Scientist: The target is a peptidase from Desulforhabdus amnigena: MSTFWSRSIFATMQGTIWLYFTADVEHPVVELLESRLAGFFPCTVRLGEQIGLPKNAFVPSRGQYRASLVLQRLRELGPSGDFRLAIIGADLFEAGLNFVFGQADVLHRCAVISLKRLHMEYPGRPLTRGVFCHRVLTEAVHEIGHLAGLGHCPDPTCVMHFSNSLIDTDRKGPGFCKNCRSLFYKP

The starting minibinder is: MTQEEEEDREAMALVVEEQGLEEYVRRLRFSIRQYEREGGEEGRKAAEEYNRRNLKLYLEVLEEERRKQ

This is the structural model for those sequences.
């Protein structure tokens, strides 16, 4: 009963991913995603215009933006038939969680990731430019994987694995496991 | 017991300390719901196994840290 997965996912990814950045996102992050993201998907990557965040999504008592309201704004930008990914410096939350690394709106083909919590370090994992870039790429690939129709994967080394913490993100990395990868690359 | 398991437990304790116990548990529950929605019975079983292992490791780390104080 997973024949649907193989064919549908491959066809879905034959398009364009538009990247949108808020002003506080560093130029090296823009370069990273523009240059590396196409290596994970059979699609074109293009830069969209710089964006701001909707004021009504900000919750002052939290110091955070509600991801669903950010996504609601993002679906109004750019070509609705393509994937749209926003990268922001501000912190995100959503109902049921005190924070999220990102969130996807599969129906409207848009997603958002936050860089805010990717700067943390712990013993055995000092924050280097390489570690930070690896985290950014991992979260970006994860959310676009959702837009392509993938759910979460129980394999903790697969990019589609749900990150309960930053350790999970570091453990999984941006690569798809063989099962998930096969869903993209079947001819 | 293994070096890898010890490293995982140390890292988990520090990240959970930063996030807090309630948030870590909340995220584990969220992940179960995600696997159930997306994987049916197989997804639910996978989520239960994953979360059981992580909860066990978390509780062991908390007990170990309490002994150090």
């Amino acid at each position: 009963m997973s024949t649907f997965w193989s064919r549908s996912i491959f066809a879905t990814m034959q398009g364009t991913i538009w990247l949108y950045f808020t002003a506080d996102v560093e130029h090296p992050v823009v370069e990273l995603l523009e240059s590396r993201l196409a290596g994970f998907f059979p699609c074109t990557v293009r830069l969209g215009e710089q964006i701001g965040l909707p004021k009504n999504a900000f919750v002052p008592s939290r110091g955070q933006y509600r991801a669903s309201l950010v996504l609601q704004r993002l679906r109004e930008l750019g070509p609705s038939g393509d994937f749209r990914l926003a990268i922001i410096g501000a912190d995100l939350f959503e109902a049921g969680l005190n924070f999220v690394f990102g969130q996807a709106d599969v129906l409207h083909r848009c997603a958002v990731i936050s860089l805010k919590r990717l700067h943390m370090e712990y013993p055995g994992r000092p924050l280097t430019r390489g570690v930070f870039c690896h985290r950014v790429l991992t979260e970006a690939v994860h959310e676009i994987g959702h837009l392509a129709g993938l759910g979460h994967c129980p394999d903790p080394t697969c990019v589609m694995h749900f990150s309960n913490s930053l350790i999970d993100t570091d453990r999984k990395g941006p690569g798809f496991c063989k099962n998930c990868r096969s869903l993209f690359y079947k001819p | 017991m293994t070096q890898e398991e010890e490293e995982d437990r140390e890292a988990m304790a520090l990240v959970v300390e930063e996030q807090g116990l309630e948030e870590y548990v909340r995220r584990l529950r969220f992940s179960i719901r995600q696997y159930e929605r997306e994987g049916g019975e197989e997804g639910r079983k996978a989520a239960e196994e994953y979360n059981r292992r992580n909860l066990k490791l978390y509780l062991e780390v908390l007990e170990e840290e309490r002994r150090k104080q």

Colleague: All structures and binding effects here are computed predictions, untested by experiment.

Scientist: What does E17->Q do in the binder's first helix?

Colleague: The modelled interface deteriorates, and we keep the parent. E17 has no lasting target contact, yet with glutamine the binder cannot be placed reliably. The contacts don't explain why.

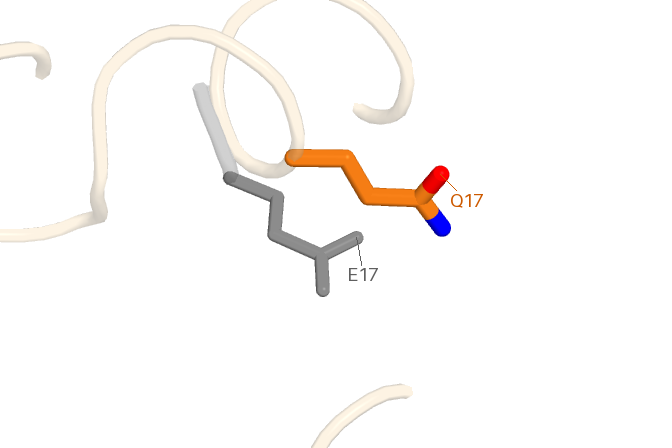
E17->Q overlaid on the parent's pose, old side chain gray and new orange, with no target residues (blue in close-ups) near enough to draw. These views use one predicted model apiece and draw its polar contacts as dashes; the discussion ignores those that don't recur across predictions.

Scientist: And E23->M with R27->Q, in the second helix?

Colleague: The pair underperforms in silico and is dropped. E23 hydrogen-bonds to target N98, while R27 lies against L97, F99 and N164 and bonds to the nearby backbone. The variant's pose is uncertain. Disrupting that polar network may be the cause, but neither mutation can be singled out.

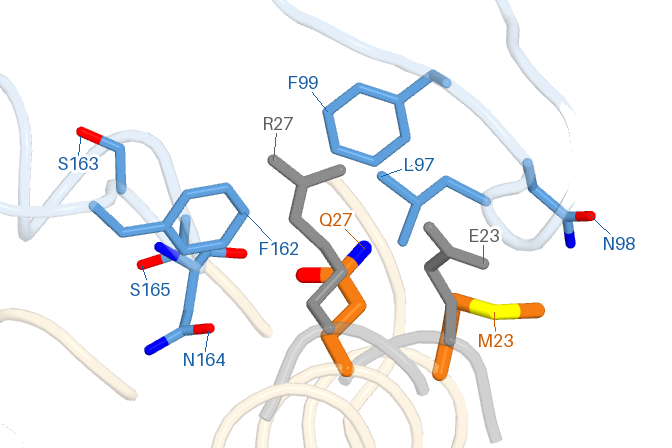
E23->M and R27->Q overlaid on the parent's pose, near target L97, N98, F99 and N164.

Scientist: What about Q19->M, in the loop between those helices?

Colleague: A large predicted gain makes this the new parent. Glutamine touches target F99 and S165 and bonds to the N164 backbone. Methionine keeps only F99, whose aromatic ring probably suits a flexible, nonpolar partner. Binder E10 also gains a bond to the target's G124 backbone, so the benefit may extend beyond the loop.

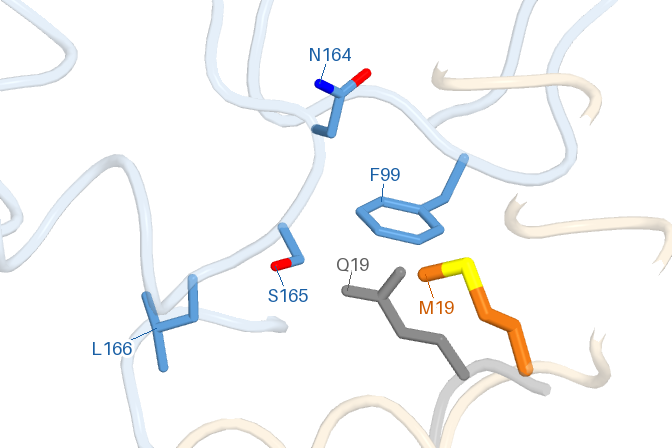
Q19->M with target F99, N164, S165 and L166.

Scientist: How does N54->V fare in the third helix?

Colleague: It is predicted to be very damaging, so N54 stays. Its amide hydrogen-bonds to target D168 and R171. Valine can bond to neither charged side chain and loses steady contact.

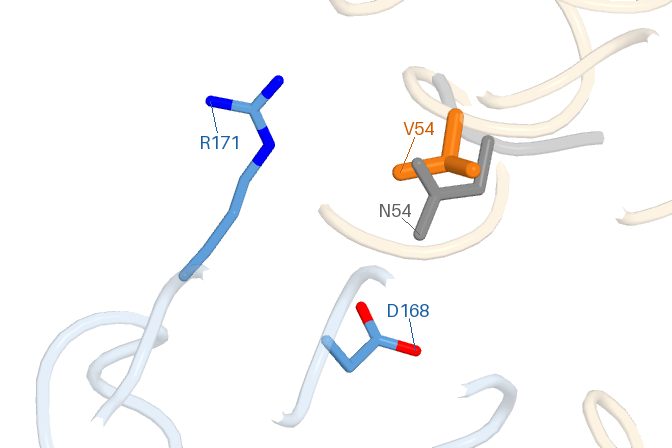
N54->V with target D168 and R171.

Scientist: What happens with L14->H, in the first helix?

Colleague: The modelled interface deteriorates sharply, and leucine is retained. It rests against target M120 and Y122, whereas histidine leaves no dependable pose. A polar ring probably suits that greasy patch poorly.

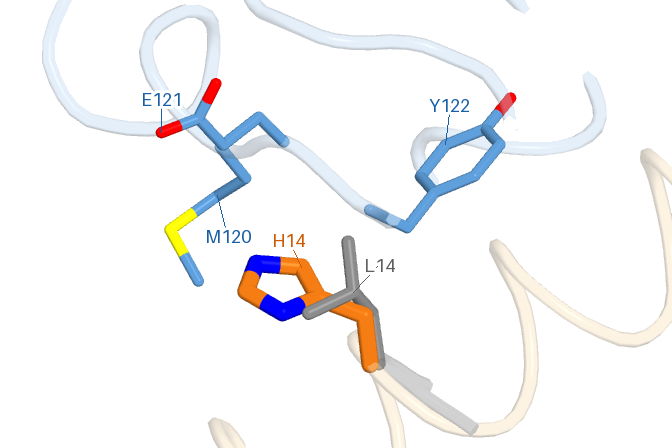
L14->H overlaid on the parent's pose, near target M120, E121 and Y122.

Scientist: And E7->L, earlier in that helix?

Colleague: It outperforms the parent in silico and is carried forward. Glutamate only grazes target Y122 and G124, while leucine settles against Y122, plausibly a better match for the aromatic ring. Binder S31 also gains a hydrogen bond to target N164.

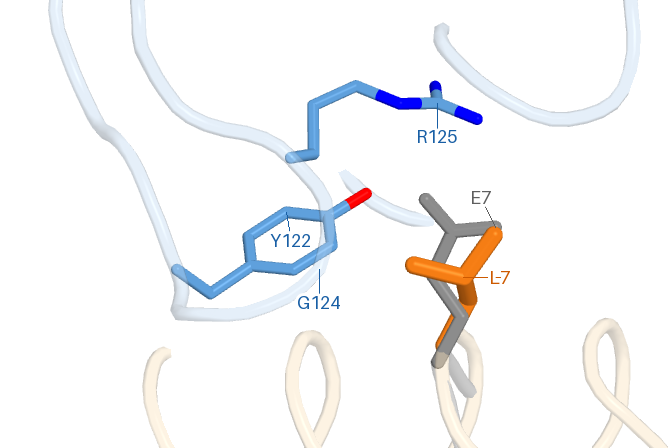
E7->L with target Y122, G124 and R125.

Scientist: What does R27->Y do in the second helix?

Colleague: It brings a large predicted loss and is discarded. Tyrosine still touches target L97, F99 and N164. It keeps the F99 backbone bond and adds one to the N98 backbone, but loses arginine's bonds to N98 itself and the N164 backbone. The bulky ring may fit awkwardly.

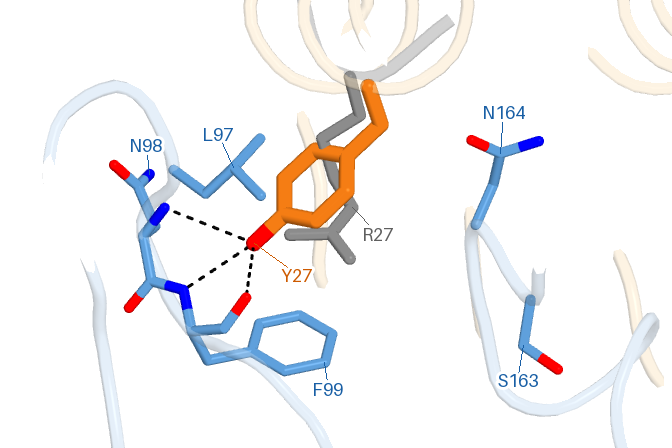
R27->Y with target L97, N98, F99 and N164.

Scientist: And R27->F?

Colleague: That also underperforms badly in silico, so arginine remains. Phenylalanine covers the same target residues but makes no hydrogen bonds. Covering L97 and F99 with a large ring is apparently not enough.

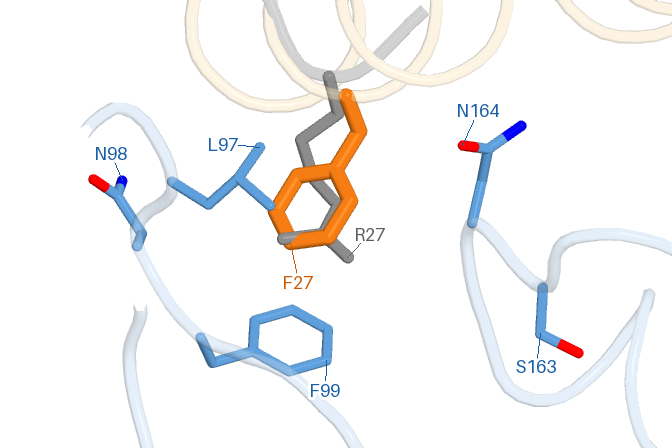
R27->F with target L97, N98, F99 and N164.

Scientist: What about Q34->P, further along that helix?

Colleague: The predicted loss is large, and the parent stands. Glutamine merely brushes target H152 and F162, but with proline the pose becomes uncertain. Proline lacks the backbone NH a helix needs, so it probably distorts this one.

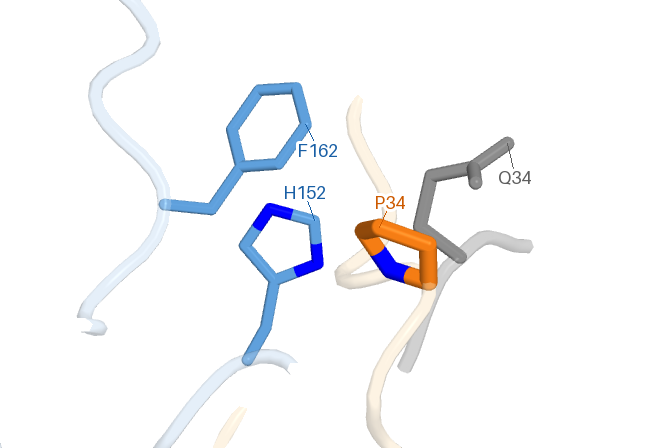
Q34->P overlaid on the parent's pose, near target H152 and F162.

Scientist: How does R26->Q fare, also in the second helix?

Colleague: It is predicted to be tolerated, with no real change, and is not adopted. Both side chains only skim target G96, so there seems little to lose.

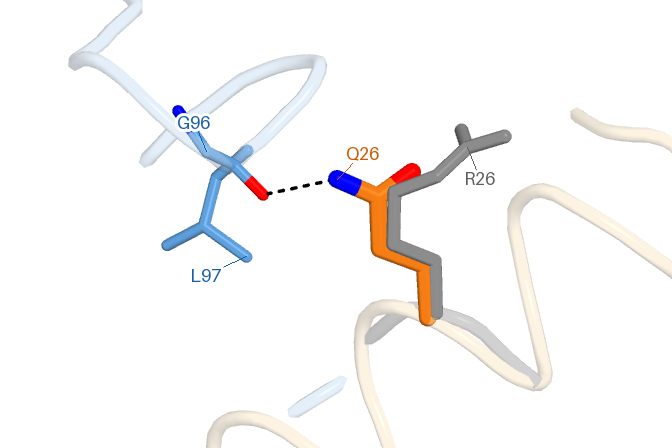
R26->Q with target G96 and L97.

Scientist: What about E10->I in the first helix, with Y50->W in the third?

Colleague: Together they are predicted to be highly damaging, and neither is kept. Position 10 trades target Y122 for P123. Tryptophan retains P156 and H161 but loses tyrosine's hydrogen bonds to D168 and R171, and binder N54 loses its D168 bond too. The missing hydroxyl is a plausible cause, though this round cannot separate the mutations.

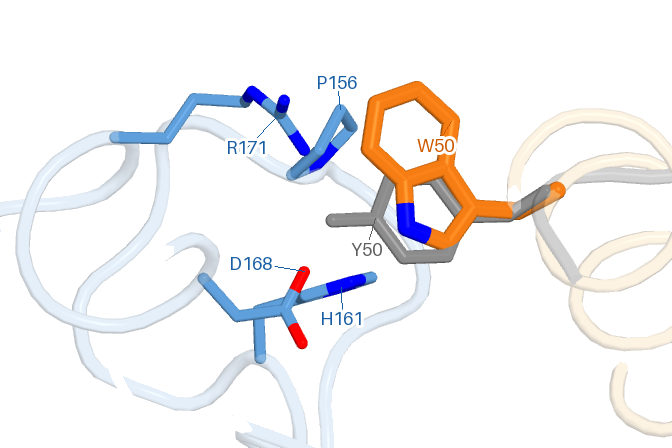
Y50->W with target P156, H161, D168 and R171.

Scientist: And E38->K in the second helix, with Y50->R?

Colleague: The modelled interface deteriorates greatly, leaving the parent in place. Glutamate's bonds to target H152 disappear as lysine moves to C153 and P154. Arginine gives up tyrosine's contacts for a bond to the P154 backbone. The binder shifts, and its D8 loses a salt bridge to target R171. Either mutation could be responsible.

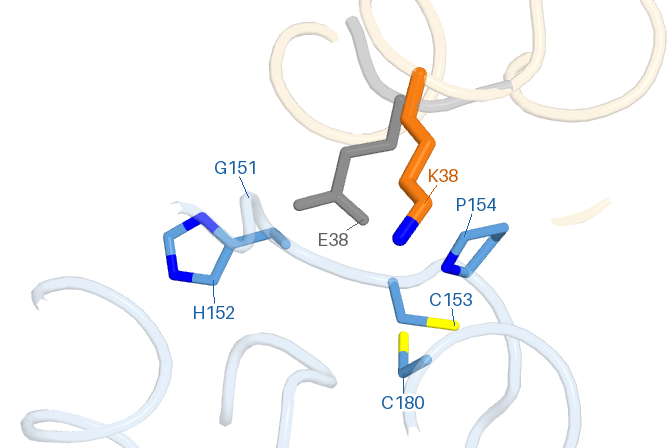
E38->K near target G151, H152, C153 and P154, with the parent overlaid on the variant's pose.

Scientist: What does N54->A do in the third helix?

Colleague: It gives a predicted loss, milder than valine's, and is set aside. Alanine also forfeits the bonds to target D168 and R171, which supports a role for the amide. Valine may cost more because its branched shape suits helices less well.

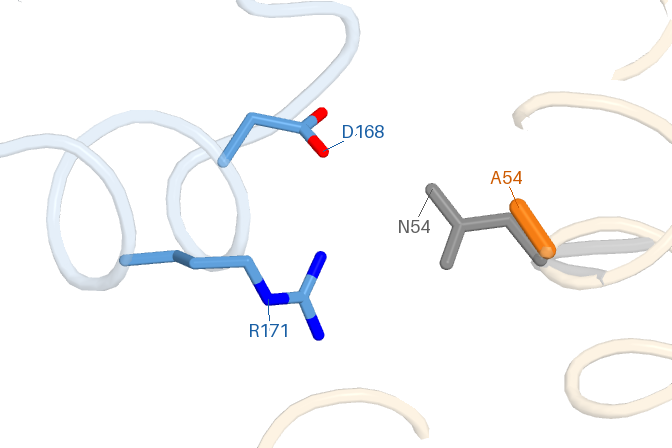
N54->A with target D168 and R171.

Scientist: What about R27->H in the second helix, with R52->G in the third?

Colleague: The pair is predicted to be advantageous and becomes the parent. Histidine keeps arginine's packing and its bonds to target N98 and the N164 backbone. It also nestles against N98, bonding to that backbone instead of F99's. Binder R26 and the E23 backbone gain bonds to N98 too. A compact polar ring may suit this site, but we can't credit it alone, even though neither residue at 52 makes steady target contact.

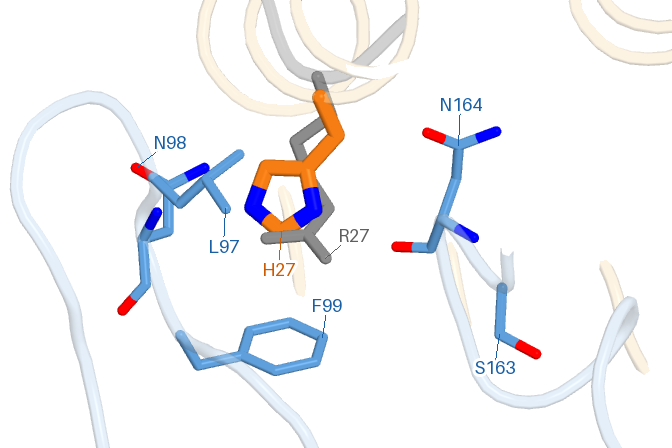
R27->H with target L97, N98, F99 and N164.

Scientist: How does R26->Q fare on this parent?

Colleague: The prediction is essentially unchanged, and arginine stays. It now touches target G96 and bonds to N98, while glutamine only grazes that loop. Those contacts seem dispensable.

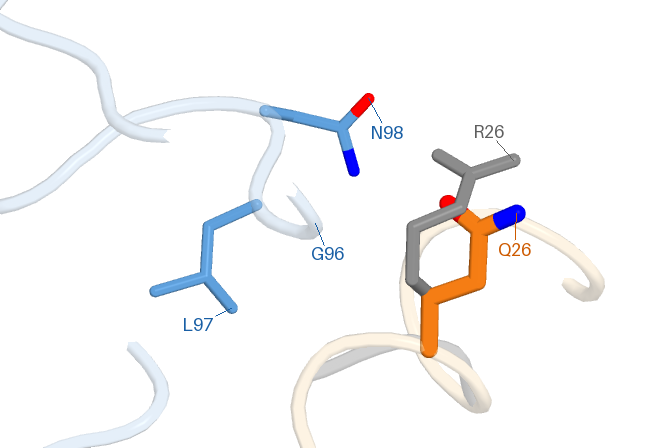
R26->Q with target G96, L97 and N98.

Scientist: And E10->D in the first helix, with H27->S in the second?

Colleague: They perform about as well as the parent in silico and are not adopted. Aspartate keeps target P123 but loses Y122 and the G124 backbone bond. Serine gives up histidine's packing and N98 bonds yet still bonds to N164, while binder E23 gains a side-chain bond to N98. That may compensate, or the mutations may offset each other.

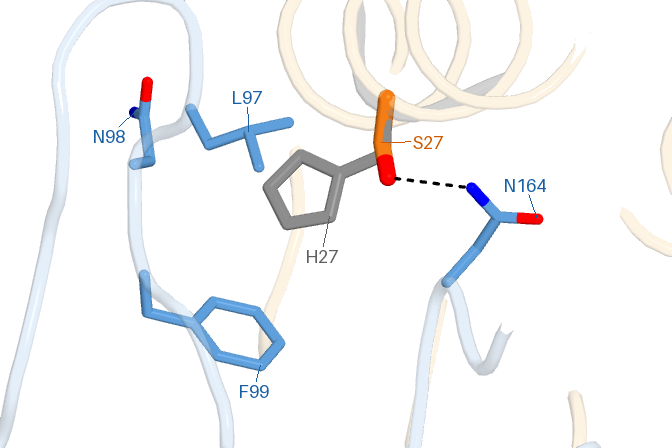
H27->S with target L97, N98, F99 and N164.

Scientist: Which design comes out best overall?

Colleague: The one carrying E7->L, Q19->M, R27->H and R52->G. It far outperforms the start in silico, with a confidently modelled interface. Its sequence is: MTQEEELDREAMALVVEEMGLEEYVRHLRFSIRQYEREGGEEGRKAAEEYNGRNLKLYLEVLEEERRKQ

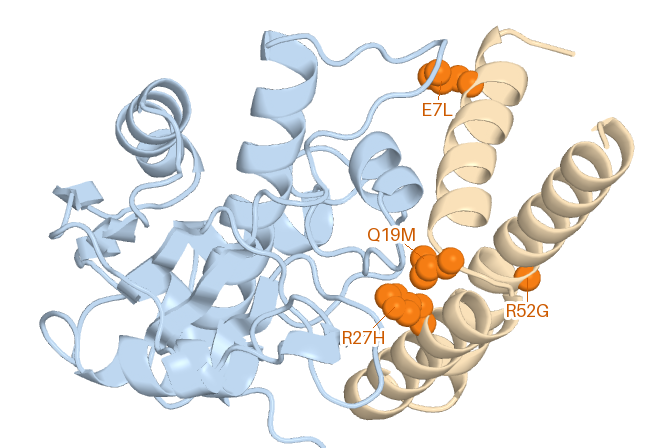
The final complex, target pale blue and binder pale orange, with side chains that differ from the start as orange spheres.

Scientist: So what does this target want from a binder?

Colleague: The predictions favor nonpolar side chains at binder positions 7, 14 and 19, against target Y122, M120 and F99 respectively. At 27 they favor a polar residue that bonds to N164, with histidine in the best design, while 26 is more forgiving.

They also favor asparagine at 54, bonding to target D168 and R171. Binder Y50 shares those partners and E38 bonds to H152, so both look worth keeping, though they are only changed in pairs of mutations. Binder D8, F30 and Y35 add contacts with target R171, L97 and H152 respectively, but are never varied.

The predictions argue against phenylalanine or tyrosine at 27, histidine at 14, proline at 34, valine or alanine at 54, and even glutamine at 17, a position with no steady target contact.